# Designing a minibinder for 2-hydroxychromene-2-carboxylate isomerase

The target, bacterial 2-hydroxychromene-2-carboxylate isomerase: MSKRVEFFFDYVSSYSYLANSQLATLGADEIVYRPMLLGGVLKATGNTPPMQVQARGNYLVRDLQRWADHYQVPFRMNPLFPQNTLKALRLALVAKRAGRFEALHQPMFDAIWVHGRDLSDDAVLLDLVTRAGLDPEQSLQQCAEDSIKAELQANTDEAVSRGAFGAPTLFVNGEMYFGNDRLDFVRAALASR

The starting binder: MSEDVKELIELLQEAADSGEVSNFISPEYARRQIEKYSNSDDDDDDEASYFLFLFLYFLFFFP

Here is the predicted structure of the unmutated complex.
């Protein structure tokens, strides 16, 4: 039986960046990348802000850096946070249909979490798609196509319907794992079959 | 601009003005984003709603 992992992610998620850096180590035969809108997942699950949040942003930034050091990957907190990654996620789908997903996907994550760039900026997106071997004007036109819009929404809706409440969310054999800190369980699930 | 988007913008403005924001979200960046979406056309785009909700979530609820 093929060892298959589904990876639901949004580029605005720093923990999705961290989990993505480790996917090749999971022992999967296939990694299915599922771009989704984190804001849509959070809104659809009825999450409302509590009056007070106990966690502090300083701890979060340090936690992210500890994980990045542990994984031995570069990471810098982007001062332009959060970002509207709608077009970036649509471009990931455009690239997937064109057979250029790998050429765009990692650079997209690196742009926001290593190089401090703004994924809501068309000039940044045009540079990334050009380096991925895609026509920049055509790719941005394709982001406006109904089939691309519908696919991103369908991925977002599917994540919610399968129980996702944040990013990253992974599925192995129908079982859900949330967060980069559950990858040891994902690895074990793949090894047991 | 839809009533949902207007309400989200008002909540974000109140949060930014109160000083009860996450330490990792720049107040200057937050104000620029609020201004950007306040000055947009009356577009009822669900995608704008998703981003503004995500923004509000990180201001109040990010663990």
């Amino acid at each position: 039986m093929s060892k298959r992992v589904e990876f639901f992610f949004d580029y605005v998620s720093s923990y999705s960046y961290l989990a993505n850096s480790q996917l090749a180590t999971l022992g999967a035969d296939e990694i299915v990348y599922r771009p989704m809108l984190l804001g849509g997942v959070l809104k659809a699950t009825g999450n409302t802000p509590p009056m007070q949040v106990q966690a502090r942003g300083n701890y979060l930034v340090r936690d992210l850096q500890r994980w990045a050091d542990h994984y031995q990957v570069p990471f810098r907190m982007n001062p332009l946070f959060p970002q509207n990654t709608l077009k970036a996620l649509r471009l990931a789908l455009v690239a997937k249909r064109a057979g250029r997903f790998e050429a765009l996907h990692q650079p997209m994550f690196d742009a926001i979490w290593v190089h401090g760039r703004d994924l809501s900026d068309d000039a940044v997106l045009l540079d990334l798609v050009t380096r991925a071997g895609l026509d920049p004007e055509q790719s941005l036109q394709q982001c406006a196509e109904d089939s691309i819009k519908a696919e991103l929404q369908a991925n977002t809706d599917e994540a919610v319907s399968r129980g996702a409440f944040g990013a990253p969310t992974l599925f192995v054999n129908g079982e859900m794992y949330f967060g980069n800190d559950r990858l040891d369980f994902v690895r074990a699930a793949l090894a047991s079959r | 601009m839809s009533e949902d988007v207007k309400e989200l913008i008002e909540l974000l403005q109140e949060a930014a003005d109160s000083g009860e924001v996450s330490n990792f979200i720049s107040p200057e960046y937050a104000r620029r984003q609020i201004e950007k979406y306040s000055n947009s056309d009356d577009d009822d785009d669900d995608e704008a709603s998703y981003f503004l909700f995500l923004f509000l979530y990180f201001l109040f609820f990010f663990p």

All structures and binding outcomes here are computational predictions, and none has been measured.

## The binder's third helix and its surroundings

What do Y29H, F53Y and F62G do to the starting design? Binder Tyr29 lies against target Leu80 and Phe81 and hydrogen-bonds to Pro82's backbone. Binder Phe53 touches target Leu42 and Lys43, and binder Phe62 meets target Leu60.

Result: The mutant is expected to enhance affinity and becomes the template for further changes. His29 adds a hydrogen bond to target Leu80's backbone, Tyr53 bonds to the backbone of target Asn47 and Thr48, and Gly62 makes little contact. Pairing exposed backbone groups may help, though no change is isolated.

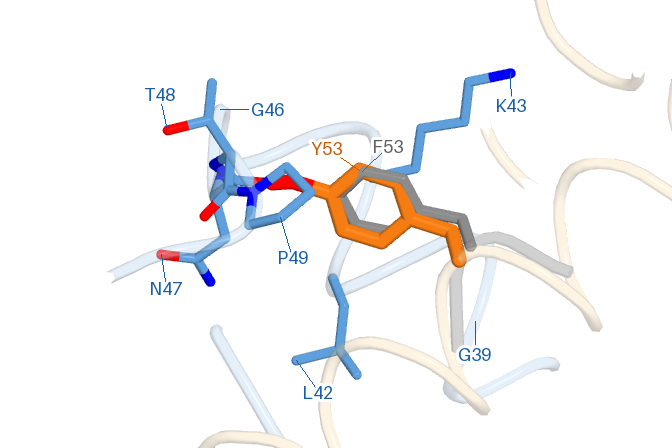
F53Y near target Leu42, Lys43, Asn47 and Thr48, with the old side chain gray, the new one orange and target residues blue. In every panel, a dashed line is a polar contact in that particular model; the text follows the consensus of the predictions, so the two can differ.

How about E20L, E47D, Y50I and P63F? Glu20 only grazes the target, while Glu47 forms a salt bridge with its Arg90. Tyr50 covers target Leu37, Gly39, Gly40 and Lys43, and terminal Pro63 nestles against target Leu60, Leu64, Met77 and Phe81.

Result: The predicted effect is strongly negative. No reliable pose emerges, leaving the cause unclear.

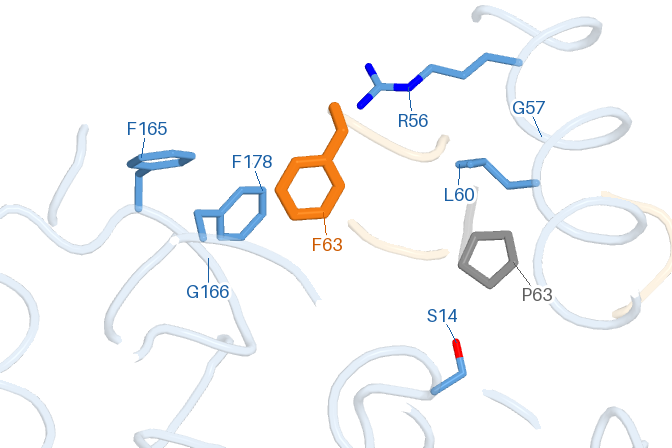
P63F laid onto the earlier pose, near target Ser14, Gly57 and Leu60.

What if the rings grow, with Y57W and F58Y alongside V21A? Tyr57 rests on target Leu42 and Phe58 on target Val12, Phe81 and Pro82. Val21 hardly reaches the target.

Result: This mutant scores below the template. Trp57 adds target Asn47, but Tyr58 loses target Val12, perhaps because a hydroxyl suits that hydrophobic patch poorly.

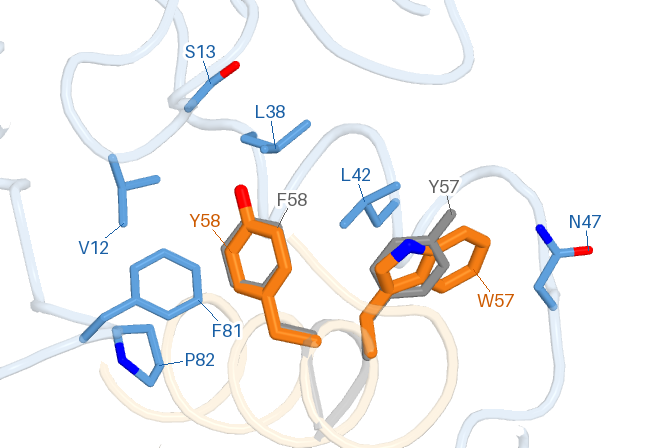
F58Y and Y57W among target Val12, Leu42, Asn47, Phe81 and Pro82.

## Around target Phe81 and Pro82

What follows from S22P, H29Q, F55L and P63F? Ser22 skims the target, His29 bonds to its Leu80 and Pro82 backbone, Phe55 leans on its Pro82, and Pro63 sits by its Leu60.

Result: Predicted affinity is essentially unchanged, and the template stays. In a shifted pose, Gln29 bonds to target Pro82 and Asp118, Leu55 still meets target Pro82, and Phe63 makes little contact. Gains and losses may cancel.

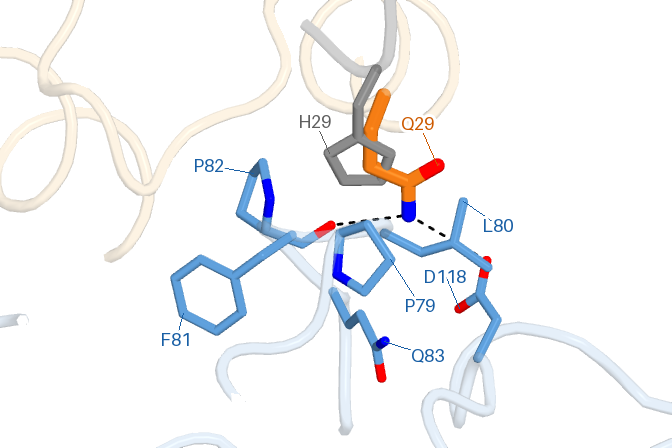
H29Q beside target Leu80, Phe81, Pro82 and Asp118.

Next, what of I25E, S26T and S49R? Loop residue Ile25 packs against target Phe81 and Pro82, Ser26 brushes target Pro79, and Ser49 hydrogen-bonds to target Lys43.

Result: The changes are predicted to destabilize the complex severely. The binder shifts, none of the new residues holds a contact, and its His29 leaves target Leu80 and Phe81. Charge beside a hydrophobic patch, or arginine facing lysine, could be responsible.

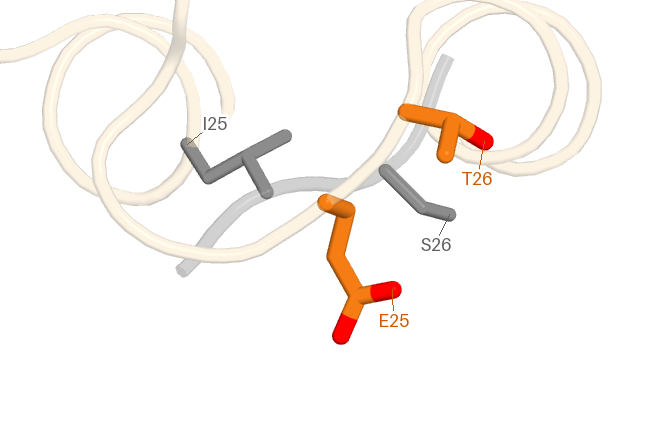
I25E and S26T, with the old binder laid onto the new pose and no target residue close enough to draw.

How do L11V, F51L, F58A and L59F fare? Phe51 spans target Pro82 to Asn84, and Phe58 reaches target Val12. Leu11 is peripheral, and Leu59 has a backbone hydrogen bond with target Gln52.

Result: This is a far poorer predicted binder. Phe59 finds target Met51, but Leu51 scarcely makes contact and Ala58 loses target Val12. Removing both rings probably leaves the interface underfilled.

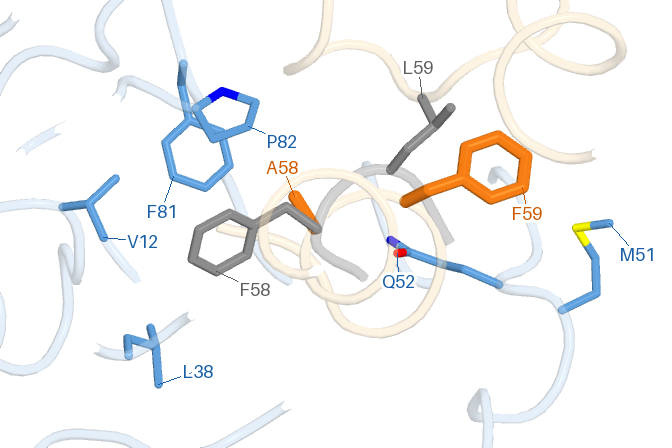
F58A and L59F near target Val12, Met51, Gln52 and Phe81.

What happens with I25M, Y37S, Y50H and F51S? Ile25 and Phe51 share target Pro82, Tyr37 hydrogen-bonds to target Asn84, and Tyr50 covers target Leu37 and Gly39.

Result: Affinity is expected to fall sharply, and no dependable pose is found. Serines plausibly cannot fill the space the rings occupied.

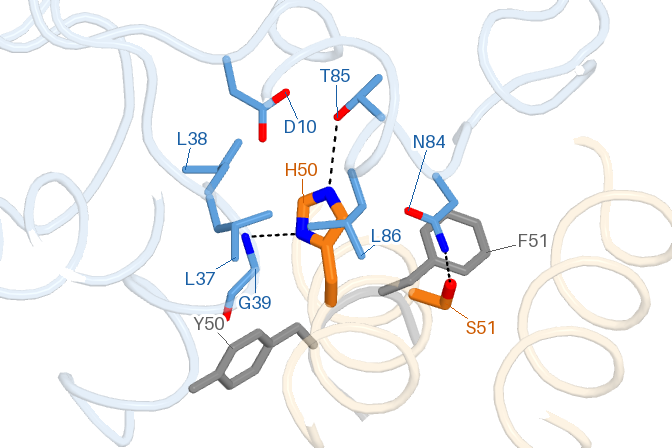
Y50H and F51S near target Leu37, Gly39 and Asn84.

## The target's Asn47 to Val53 loop and nearby surfaces

What do I25T, F55L and F60Y bring? Ile25 and Phe55 both touch target Pro82. Phe60 lies on target Pro49, Pro50 and Gln52, with a backbone bond to target Val53.

Result: The predicted effect is negative. Thr25 bonds to target Phe81's backbone and Leu55 keeps its contact, but Tyr60 only skims target Gln52. Lost packing against the prolines may contribute.

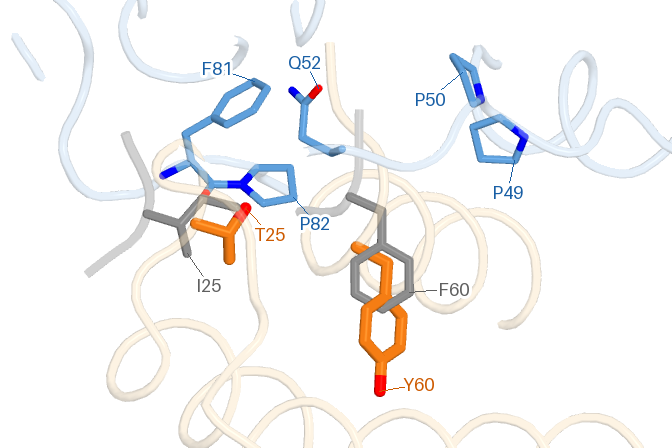
F60Y and I25T with target Pro49, Pro50, Gln52, Phe81 and Pro82.

And Y50M, Y53F, F55V and F58L? These binder rings meet the target at Leu37 and Lys43, the Asn47 and Thr48 backbone, Pro82, and Val12, respectively.

Result: The mutant is expected to reduce affinity. Met50 gives up target Lys43, Phe53 lacks the backbone bonds, Val55 barely reaches target Pro82, and Leu58 misses target Val12. Thinner packing at binder positions 55 and 58 is a possible cause.

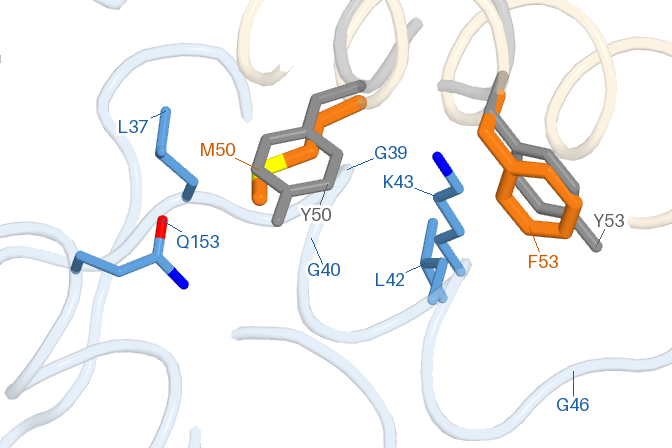
Y53F and Y50M near target Leu37, Gly39, Leu42 and Lys43.

Where do E20S, Y37F, F58I and F60K lead? Glu20 is at the edge, Tyr37 bonds to target Asn84, Phe58 bridges target Val12 and Phe81, and Phe60 covers target Pro49 and Pro50.

Result: The mutant scores far below the template. The pose moves, and Phe37, without a hydroxyl, loses contact. Ile58 keeps only target Phe81 and Lys60 only target Pro49, suggesting that flat rings fit these surfaces better.

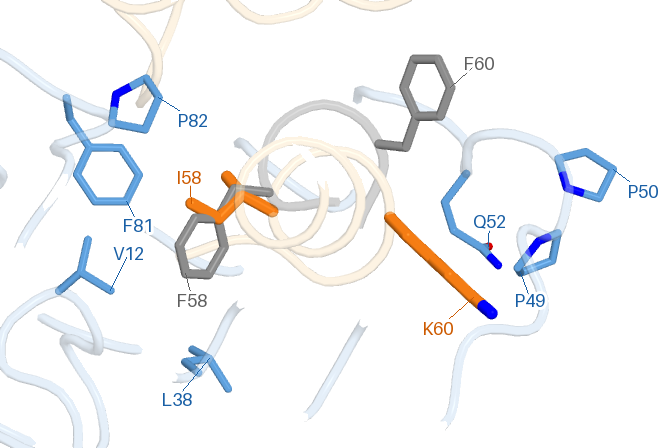
F60K and F58I near target Val12, Pro49, Pro50 and Phe81.

What about E47S, Y53F and F60H? Glu47 pairs with target Arg90, Tyr53 bonds to the target's loop backbone, and Phe60 rests on that loop's prolines.

Result: The predicted effect is neutral, so the template is kept. Ser47 bonds to target Asn84, while His60 retains the prolines and bonds to target Pro50's backbone. The salt bridge and Tyr53's hydroxyl both seem dispensable, at least alongside these new bonds.

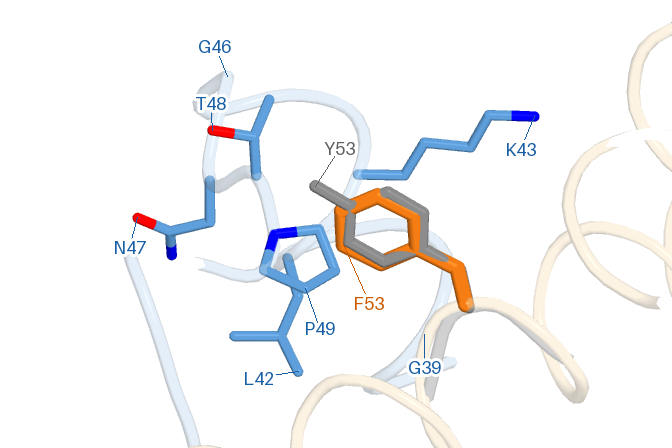
Y53F beside target Leu42, Lys43, Asn47 and Thr48.

How does the design respond to H29M, Y37A, F51L and F61G? His29 bonds to target Leu80 and Pro82, Tyr37 and Phe51 meet target Asn84, and Phe61 touches target Pro50 and Arg56.

Result: Severe destabilization is predicted, with no trustworthy pose. Losing hydrogen-bonding groups and aromatic bulk together may be too much.

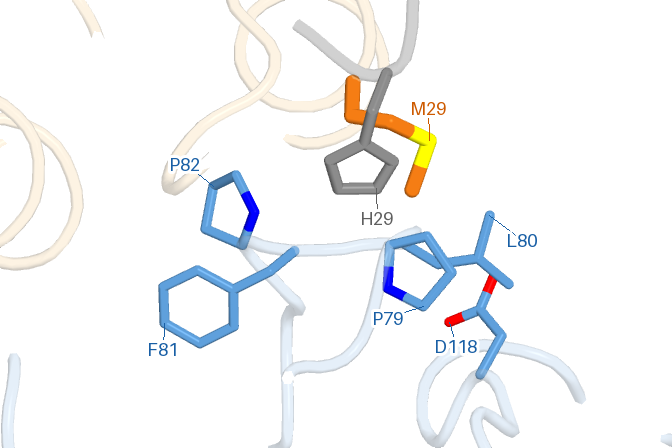
H29M near target Leu80, Phe81 and Pro82.

## Target Gly39 and the helix around Leu60

What comes of F24Y, Y50I, L54Q and F61H? Phe24 sits against target Gly57, Val61, Met77 and Phe81. Tyr50 and Leu54 flank target Gly39, with Leu54 also on target Val12 and Leu38, and Phe61 touches target Pro50 and Arg56.

Result: This is a better predicted binder and the new template. Tyr24 keeps the same partners, Ile50 retains target Leu37 and Gly39, and His61 makes a backbone hydrogen bond with target Arg56. Gln54 bonds to target Gly39's backbone, which glycine leaves accessible. Those bonds may help, and Y50I is evidently tolerable here despite its earlier showing.

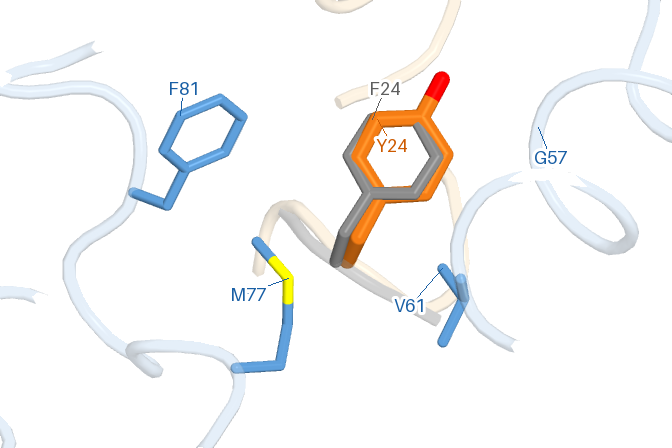
F24Y against target Gly57, Val61, Met77 and Phe81.

What do F55M, Y57I and P63L do? Phe55 touches target Pro82, and Tyr57 target Leu42 and Asn47. Pro63 packs among target Leu60, Val61, Leu64, Met77 and Phe81, with a backbone bond to target Ser14.

Result: Predicted affinity drops. Met55 holds its contact, Ile57 loses target Asn47, and Leu63 largely leaves the pocket, which compact proline may fit better.

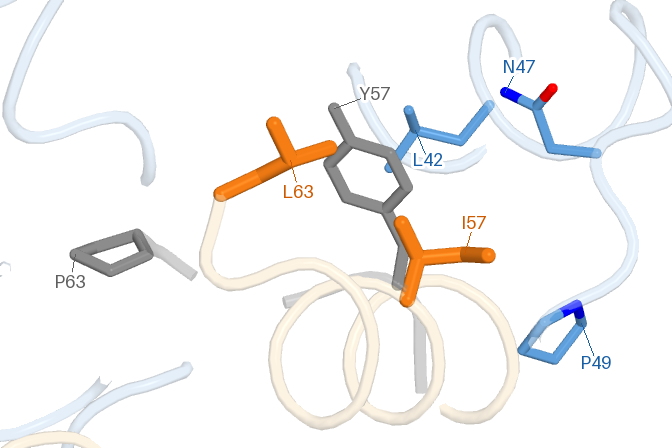
P63L and Y57I with target Leu42, Asn47 and Pro49, the old binder laid onto the new pose.

What if P63L comes with E20L, Y24F and L59I? Pro63 occupies that pocket beside Tyr24, Glu20 has a backbone bond with target Gln52, and Leu59 grazes the same residue.

Result: This mutant scores below the template. Phe24 keeps its partners, but Leu20 and Ile59 make no lasting contact. Leu63 touches target Tyr15, Leu64 and Phe81 but loses the Ser14 bond, again suggesting a poorer fit.

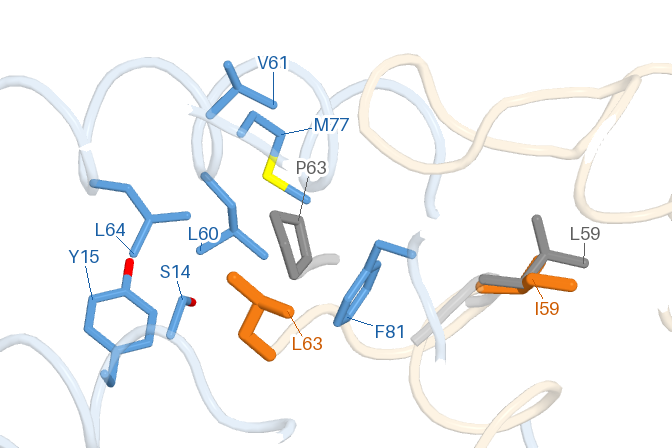
P63L and L59I, with target Ser14, Tyr15, Leu64 and Phe81.

How about G19L, Q54I, Y57L and F58W? Gly19 is off the interface, Gln54 bonds to target Gly39, Tyr57 meets target Leu42, and Phe58 fits among target Val12, Leu38, Phe81 and Pro82.

Result: The predicted effect is strongly negative, and no reliable pose emerges. Isoleucine cannot make glutamine's side-chain bond, and tryptophan may crowd the site.

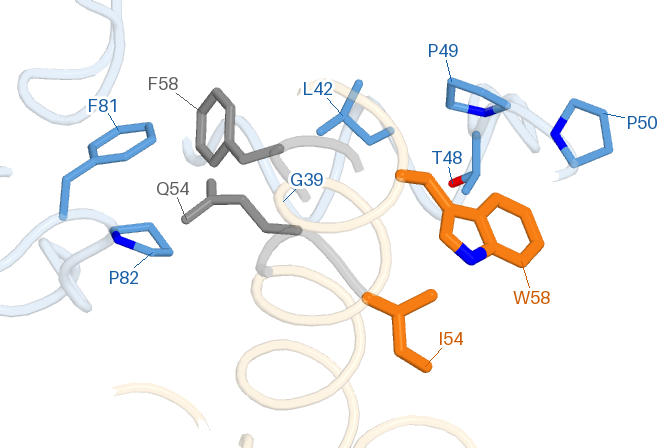
Q54I and F58W laid onto the earlier pose, near target Gly39, Leu42, Phe81 and Pro82.

## The loop after the binder's first helix

What happens with V21L, S22P and L59I? All three original residues merely brush target Gln52.

Result: The changes are expected to enhance affinity, and this mutant becomes the template. The new side chains make almost no contact, but binder Asn23 and Tyr24 now pack against target Asn58. Proline may stiffen the loop favorably, although S22P also appeared in a neutral mutant.

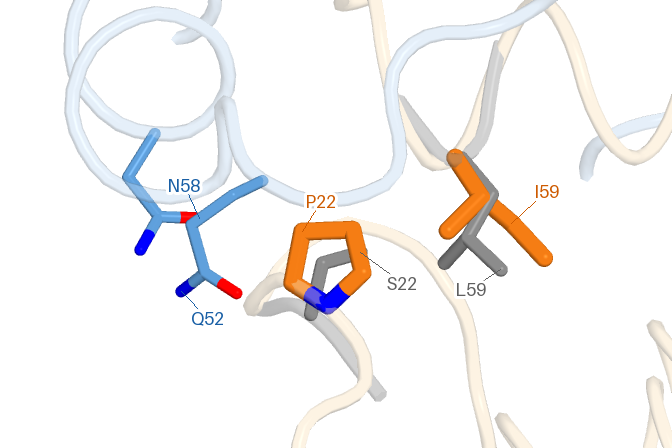
S22P and L59I near target Gln52 and Asn58.

What do E20L, I34V and F55L do? Glu20 and Ile34 have no stable target contact, and Phe55 leans on target Pro82.

Result: The mutant scores far below the template. Leu55 keeps its contact, while binder Tyr24 loses target Asn58 and binder Tyr53 its bond to target Asn47. Contacts at the changed positions do not explain the drop.

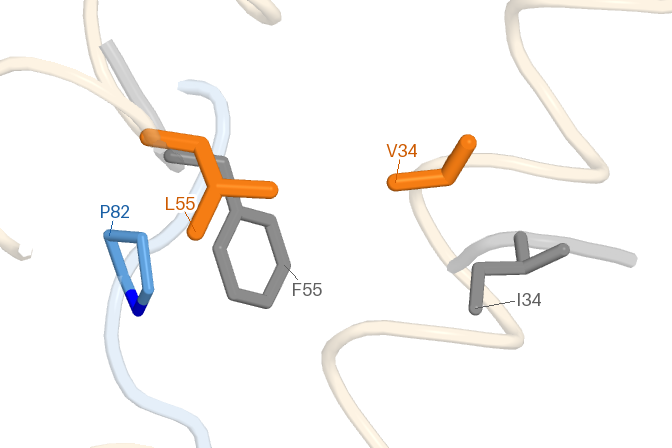
F55L and I34V, with target Pro82.

## What this target wants

The best design carries V21L, S22P, F24Y, Y29H, Y50I, F53Y, L54Q, L59I, F61H and F62G, and is a far better predicted binder than the start.

Its sequence: MSEDVKELIELLQEAADSGELPNYISPEHARRQIEKYSNSDDDDDDEASIFLYQFLYFIFHGP

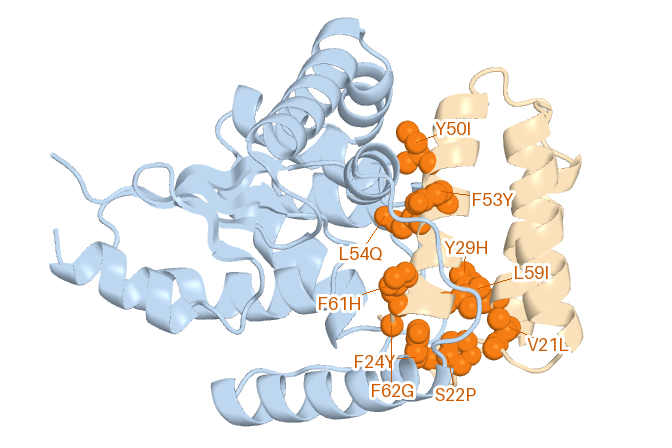
The final complex, with the target pale blue, the binder pale orange and side chains that differ from the start as orange spheres.

The predictions favor hydrophobic cover around target Phe81 and Pro82, supplied by a ring at binder position 24, Ile25, Phe51, Phe55 and Phe58. They also favor a ring at 60 against target Pro50, rings at 53 and 57 over target Leu42, and compact Pro63 near target Leu60. Hydrogen bonds complete the modelled interface: binder His29, Tyr53 and Gln54 reach target backbone, while binder Tyr37 and Ser49 meet target Asn84 and Lys43.

The predictions argue against replacing Phe51, Phe58 or Tyr37, against charge at binder positions 25 and 60, and against leucine at 20 or 63. Every such mutant scores below its template, though each carries several changes, so these remain patterns rather than isolated effects.